The target is a protein of the cold-shock DNA-binding family from Nostocales, an order of cyanobacteria. The site lies mainly on its β-strands, extending to adjoining loops and a helix.

Target sequence: MQTPLQVTFRNVQSSATVESKIREYVEKLNKLYNRITSCRVVVDLPHRNQNKGKLYHVQIDLTVPQGELVINRNPSQNQSHTNLYVALHDAFDIAKRQLISHLDMQRKV

The binder, a 124-residue nanobody, starts as: QVQLVESGGGLVQAGDSLRVSCAGSGFFSDANIVGWFRQAPGKEREFVASITIVGRENYADSVRGRFTISRDNAESMMYLQMNSLKPEDTAVYYCAASEGYFRRVREPEGYDYWGQGTQVTVSS

Computed backbone of the complex, before any changes:
Amino acid sequence: MQTPLQVTFRNVQSSATVESKIREYVEKLNKLYNRITSCRVVVDLPHRNQNKGKLYHVQIDLTVPQGELVINRNPSQNQSHTNLYVALHDAFDIAKRQLISHLDMQRKV
Amino acid sequence: QVQLVESGGGLVQAGDSLRVSCAGSGFFSDANIVGWFRQAPGKEREFVASITIVGRENYADSVRGRFTISRDNAESMMYLQMNSLKPEDTAVYYCAASEGYFRRVREPEGYDYWGQGTQVTVSS
């Protein structure tokens, strides 16, 4: 069963290819933890500088039982986030690690 | 240092509407989760509503459909629009904010910063 997913593009042209990639990441998380009830992703390219310093900002909100797991990592000046797919990978890697941490805390008996 | 200040409380009659506001300083505009709690005299603080940085809203069942939470990150403000108020809604309303990646949004322990509260009184 697919996890409900809403993707929002801000200052970025929407792309079915990007949405499909985000779906792949979300389904990997769902296989890790099957109690994710919804996911929202915001892809933003803040236009602070015309030709330089533009970094993608990816925000992720996973709804889980009794809570929200929210990834809101501001982009760094390291240029790896000038590539949207790198920014997506990094954001979802954080989401995965935080989801694993959440699972470990729930193992209290 | 994050500071939260509620305003907009008051005395209203049952069926009225009221909007309470929370002004934040520091990281408030970047807080992953912000929310409202309330506490009636002699009772435990209870969850009212929360909203995440991406706009995911959560409501207590007792207020769903009557209350609406919103946030304005540019102005570092959060609002709670309360419609169809009942005497049972009488309480001190507290705003709260969280820095962490994961929070149990319905529990007070999920929030790191708290305001001092604003009184809402609903008379019949």

Residues are numbered sequentially along each chain, without an antibody scheme. All structures are models, and every effect on binding is a computed estimate that no experiment has tested.

## Ile33Thr

The first mutant replaces the nanobody's Ile33, a CDR1 residue resting against target Val70, with threonine. Computed binding goes down. Thr33 only grazes Val70, suggesting that the smaller, more polar side chain covers this hydrophobic spot less well.

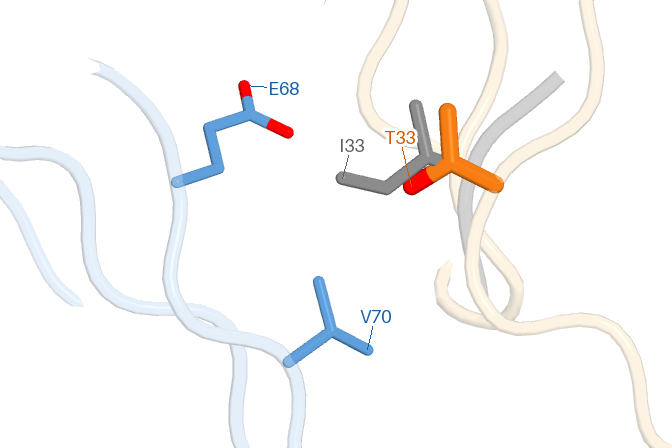
Ile33Thr beside target Glu68 and Val70, with the old side chain gray, the new one orange and target residues blue. The close-ups each come from a single predicted structure, whose polar contacts are dashed; the text counts only contacts that most of the models share.

## Ile53Glu

In CDR2, Ile53Glu puts a charge where isoleucine lies against target Asn72. The mutant is predicted to bind far worse. No reliable pose emerges, but a carboxylate may be costly to shield from water here.

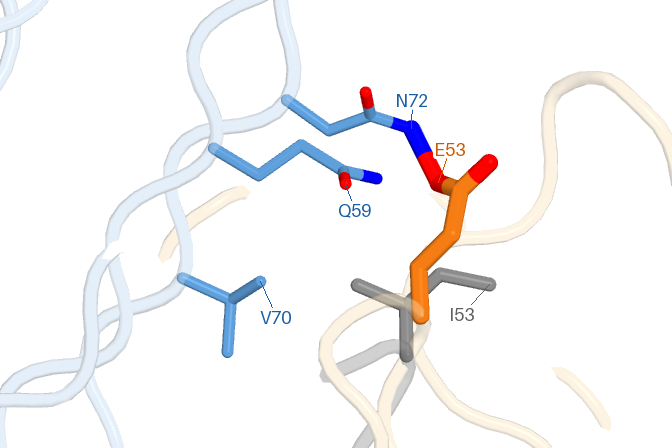
Ile53Glu with target Gln59, Val70 and Asn72.

## Val54Gly

Val54Gly removes the CDR2 side chain that touches target Arg40, Val42, Gln59 and Asp61. Computed binding falls sharply. The nanobody's placement becomes uncertain, plausibly because glycine both gives up this packing and loosens the loop.

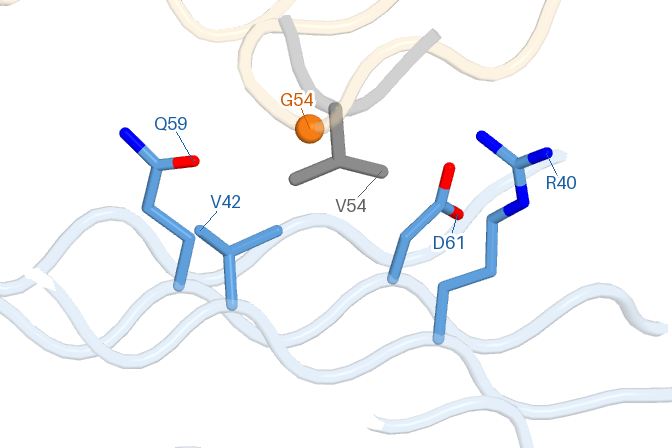
Val54Gly with target Arg40, Val42, Gln59 and Asp61.

## Thr52Glu

Thr52Glu alters a CDR2 residue that hydrogen-bonds to target Asp61 and lies against Asp61, Glu68 and Val70. Predicted binding is far worse, and the models yield no dependable complex. A longer, negative side chain probably fits poorly between two acidic residues.

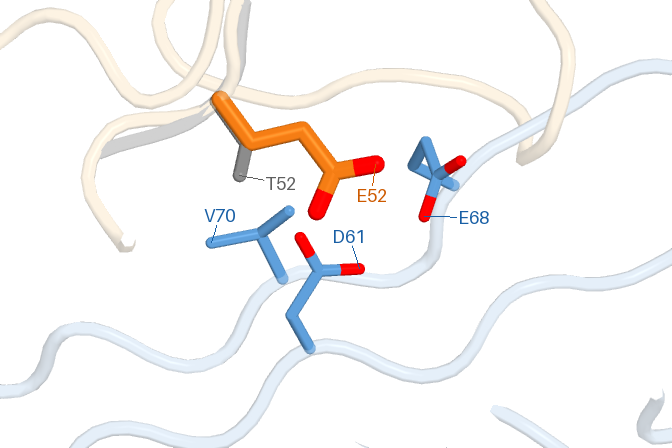
Thr52Glu laid onto the baseline pose, with target Asp61, Glu68 and Val70.

## Phe102Gln

In CDR3, Phe102Gln replaces a ring that contacts target Val64, Gly67, Glu68, Leu69 and His102. Computed binding drops steeply. The new contacts cannot be assigned, though a flexible amide is presumably a poor substitute for a broad nonpolar surface.

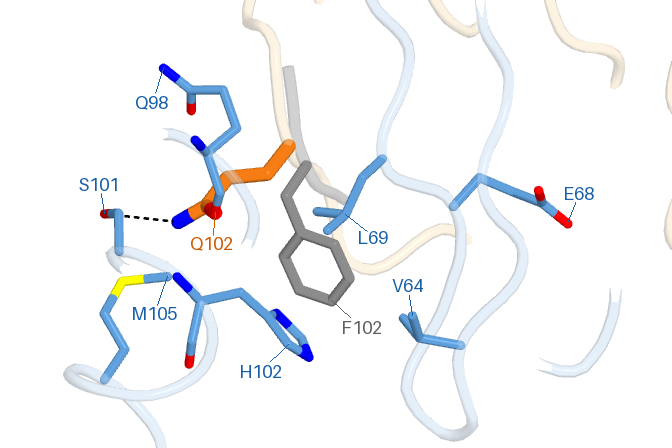
Phe102Gln amid target residues including Val64, Glu68, Leu69 and His102.

## Ile33Tyr

Ile33Tyr exchanges the isoleucine on target Val70 for an aromatic ring bearing a hydroxyl. This mutant is predicted to bind better and becomes the baseline for what follows. Tyr33 packs against target Glu68 and Val70 and hydrogen-bonds to the backbone of both. These gains apparently outweigh the loss of binder Asn32's hydrogen bond to the Val70 backbone and of binder Phe102's contact with target Val64.

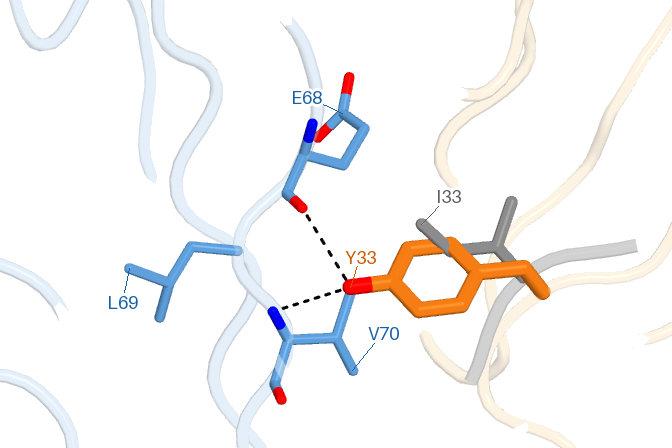
Ile33Tyr with target Glu68, Leu69 and Val70.

## Thr52Asn

Thr52Asn introduces a short amide where threonine bonds to target Asp61 and touches Glu68 and Val70. Computed binding goes up, and the substitution is kept. Asn52 hydrogen-bonds to both Asp61 and Glu68 while still touching Val70, so a compact, neutral donor seems to suit this acidic pair. Nearby, binder Arg56 gains a salt bridge to Asp61, which may also contribute, while binder Gly55 loses its backbone bond to target Arg40.

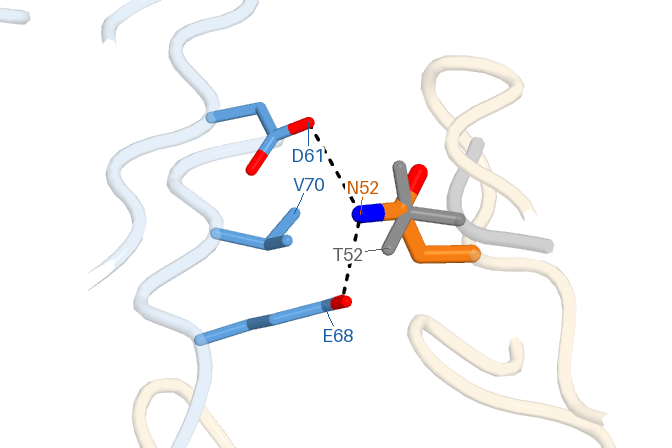
Thr52Asn with target Asp61, Glu68 and Val70.

## Ile53Leu

Ile53Leu moves the branch point of the side chain lying against target Asn72. The prediction is for worse binding than the baseline. Leu53 still touches Asn72, so the contacts offer no explanation; isoleucine's particular shape may matter.

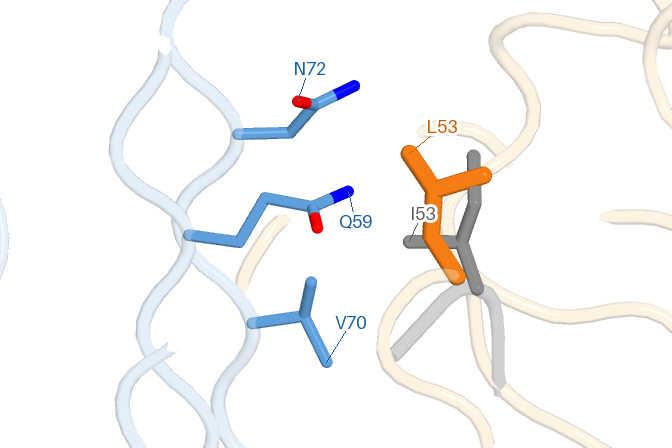
Ile53Leu with target Gln59, Val70 and Asn72.

## Phe102Gly

Phe102Gly deletes the ring that, in this baseline model, meets target Val64, Gly67, Glu68, Leu69 and His102. Computed binding goes far down. No pose can be trusted, consistent with the ring helping to anchor CDR3.

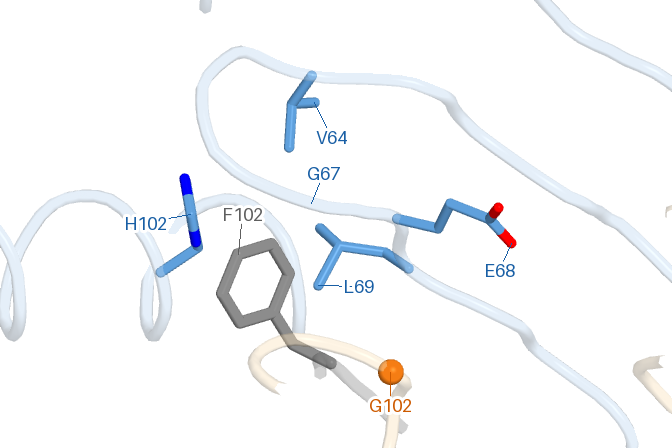
Phe102Gly with target Val64, Gly67, Glu68, Leu69 and His102.

## Arg103Asn

Arg103Asn shortens and neutralizes a CDR3 residue whose backbone hydrogen-bonds to that of target Glu68. Predicted binding improves, and Asn103 joins Tyr33 and Asn52 in the baseline. The backbone bond persists and no contact is added, while binder Phe102's variable contact with target Val64 lapses. The contacts therefore leave the gain unexplained.

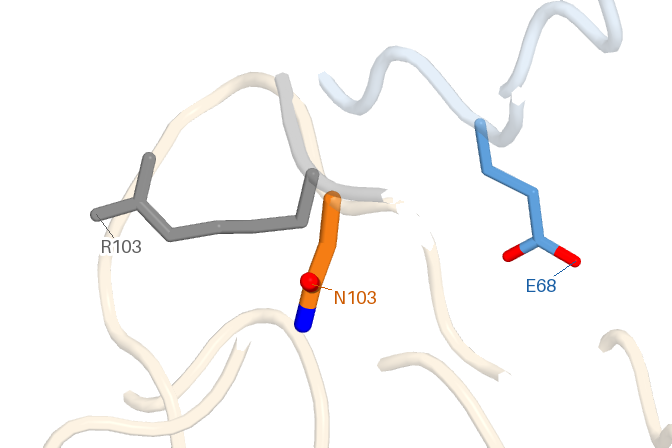
Arg103Asn with target Glu68.

## Asn52Gln

Asn52Gln adds one methylene to the amide that bridges target Asp61 and Glu68 and touches Val70. The mutant is predicted to bind far worse, and its position on the target is unresolved. Because the amide is retained, length is the likely problem, as it may also be for glutamate.

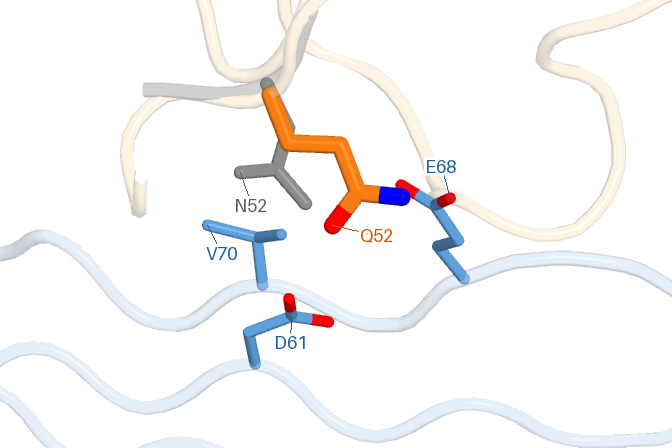
Asn52Gln laid onto the baseline pose, with target Asp61, Glu68 and Val70.

## Asn32Asp

In CDR1, Asn32Asp places a negative charge on a residue that lies against target Val70. Computed binding goes down. Asp32 forms a salt bridge with target Arg73 but leaves Val70, and the ion pair apparently does not repay the lost packing.

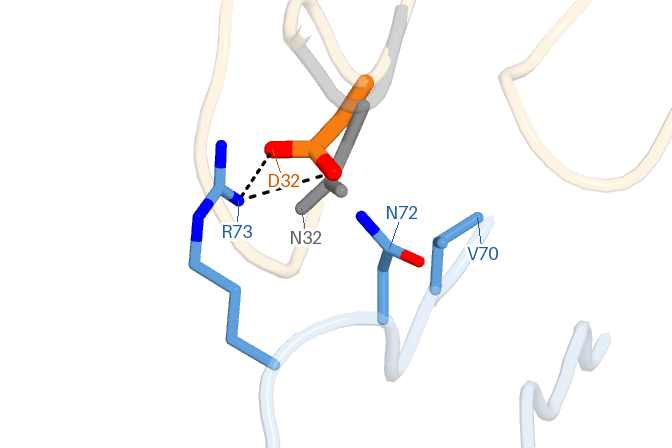
Asn32Asp with target Val70, Asn72 and Arg73.

## Asn52Tyr

Asn52Tyr sets a large ring where asparagine engages target Asp61, Glu68 and Val70. Far worse binding is predicted, with no convincing arrangement of the complex. Tyrosine can donate a hydrogen bond, but it probably exceeds the space available.

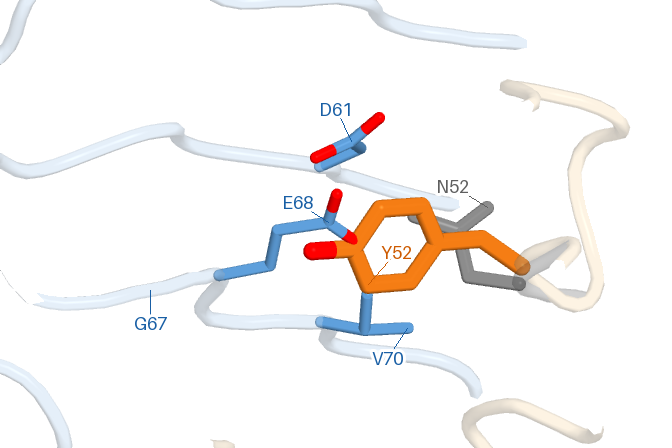
Asn52Tyr laid onto the baseline pose, with target Asp61, Gly67, Glu68 and Val70.

## Phe102Ser

Phe102Ser substitutes a small polar group for the ring, which now rests on target Gln66, Gly67, Glu68 and His102. Computed binding falls heavily. As with glutamine and glycine, the pose is uncertain, pointing to a need for nonpolar bulk.

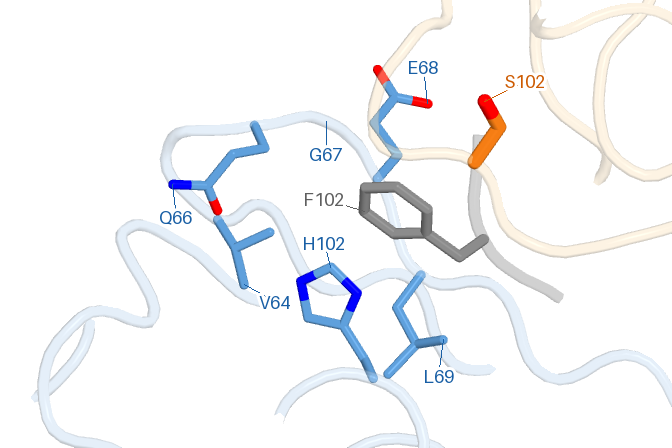
Phe102Ser laid onto the baseline pose, with target residues including Gln66, Gly67, Glu68 and His102.

## Tyr101His

Tyr101His changes a CDR3 residue that pairs backbone to backbone with target Val70 and contacts Ile71, Ile94 and Gln98. Computed binding is about the same, so the baseline keeps tyrosine. His101 loses only the Ile94 contact and adds a hydrogen bond to the Val70 backbone, changes that may offset each other.

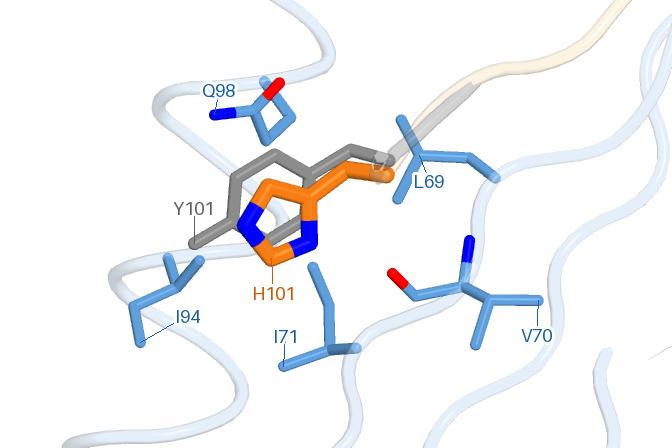
Tyr101His with target Leu69, Val70, Ile71, Ile94 and Gln98.

## Tyr101Phe

Tyr101Phe removes the hydroxyl from the same ring, which sits against target Ile71, Ile94 and Gln98. The mutant is predicted to bind about as well as the baseline and is not carried forward. Phe101 preserves the packing and the backbone bond, implying that the hydroxyl contributes little.

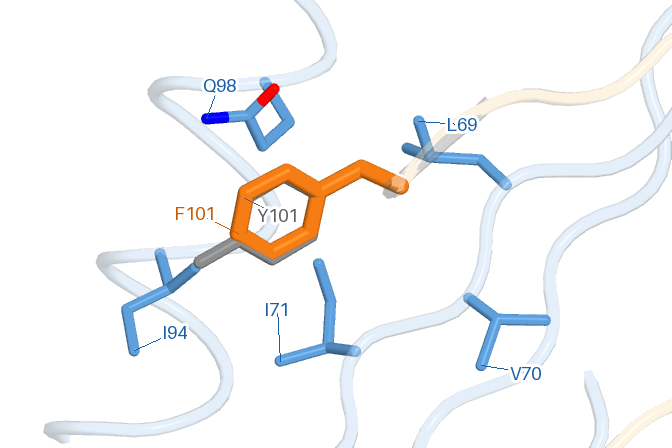
Tyr101Phe with target Leu69, Val70, Ile71, Ile94 and Gln98.

## Tyr33Pro

Tyr33Pro replaces the tyrosine that covers and hydrogen-bonds to target Glu68 and Val70. Computed binding goes down sharply. Pro33 makes no lasting contact with the target, and binder Asn52 also loses touch with Val70. Proline probably lacks the necessary reach and may distort the backbone.

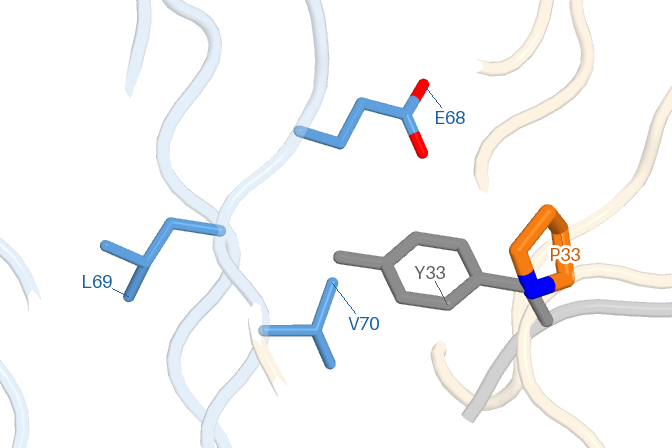
Tyr33Pro with target Glu68, Leu69 and Val70.

## Asp30Glu

Asp30Glu lengthens an acidic CDR1 residue that only brushes target Asn74 in the baseline. Predicted binding is essentially unchanged, and aspartate stays. Glu30 makes similarly faint contact with target Asn72, suggesting a peripheral position.

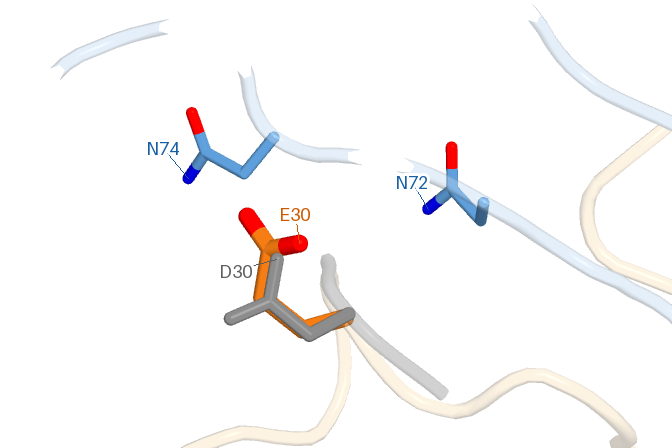
Asp30Glu with target Asn72 and Asn74.

## The nanobody and its site

The best design is Ile33Tyr/Thr52Asn/Arg103Asn, which is predicted to bind far better than the starting nanobody through a confidently modeled interface.

Its sequence is: QVQLVESGGGLVQAGDSLRVSCAGSGFFSDANYVGWFRQAPGKEREFVASINIVGRENYADSVRGRFTISRDNAESMMYLQMNSLKPEDTAVYYCAASEGYFNRVREPEGYDYWGQGTQVTVSS

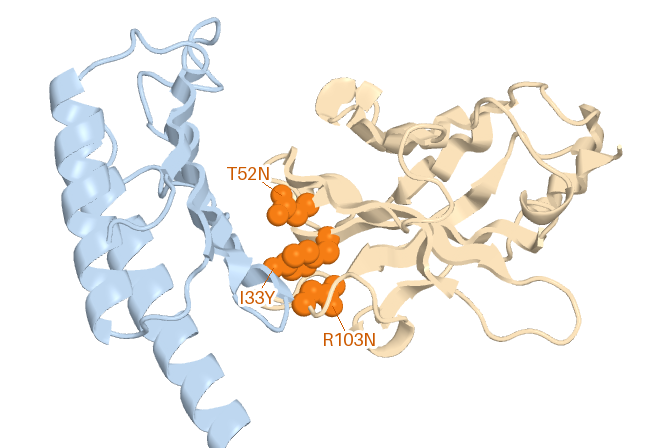
The whole final complex, with the target pale blue, the nanobody pale orange and the side chains of Ile33Tyr/Thr52Asn/Arg103Asn as orange spheres.

The predictions favor a binder that engages the target strand around Glu68 and Val70 with both hydrogen bonds and packing. Binder positions 101 and 103 pair with its backbone, while tyrosine at 33 bonds to it and covers it. Tyrosine, phenylalanine and histidine serve similarly at 101, and asparagine is preferred to arginine at 103. Position 102 favors phenylalanine's large nonpolar ring, set between that strand and target His102.

In CDR2, the models favor a short, neutral donor at 52, with asparagine bridging target Asp61 and Glu68; binder Arg56 and Asn58 engage the same acidic pair. The β-branched hydrophobic residues Ile53 and Val54 supply adjacent packing. The changes to avoid, according to the predictions, are longer or bulkier side chains at 52, negative charge at 32, 52 or 53, leucine at 53, glycine at 54, threonine or proline at 33, and loss of the ring at 102.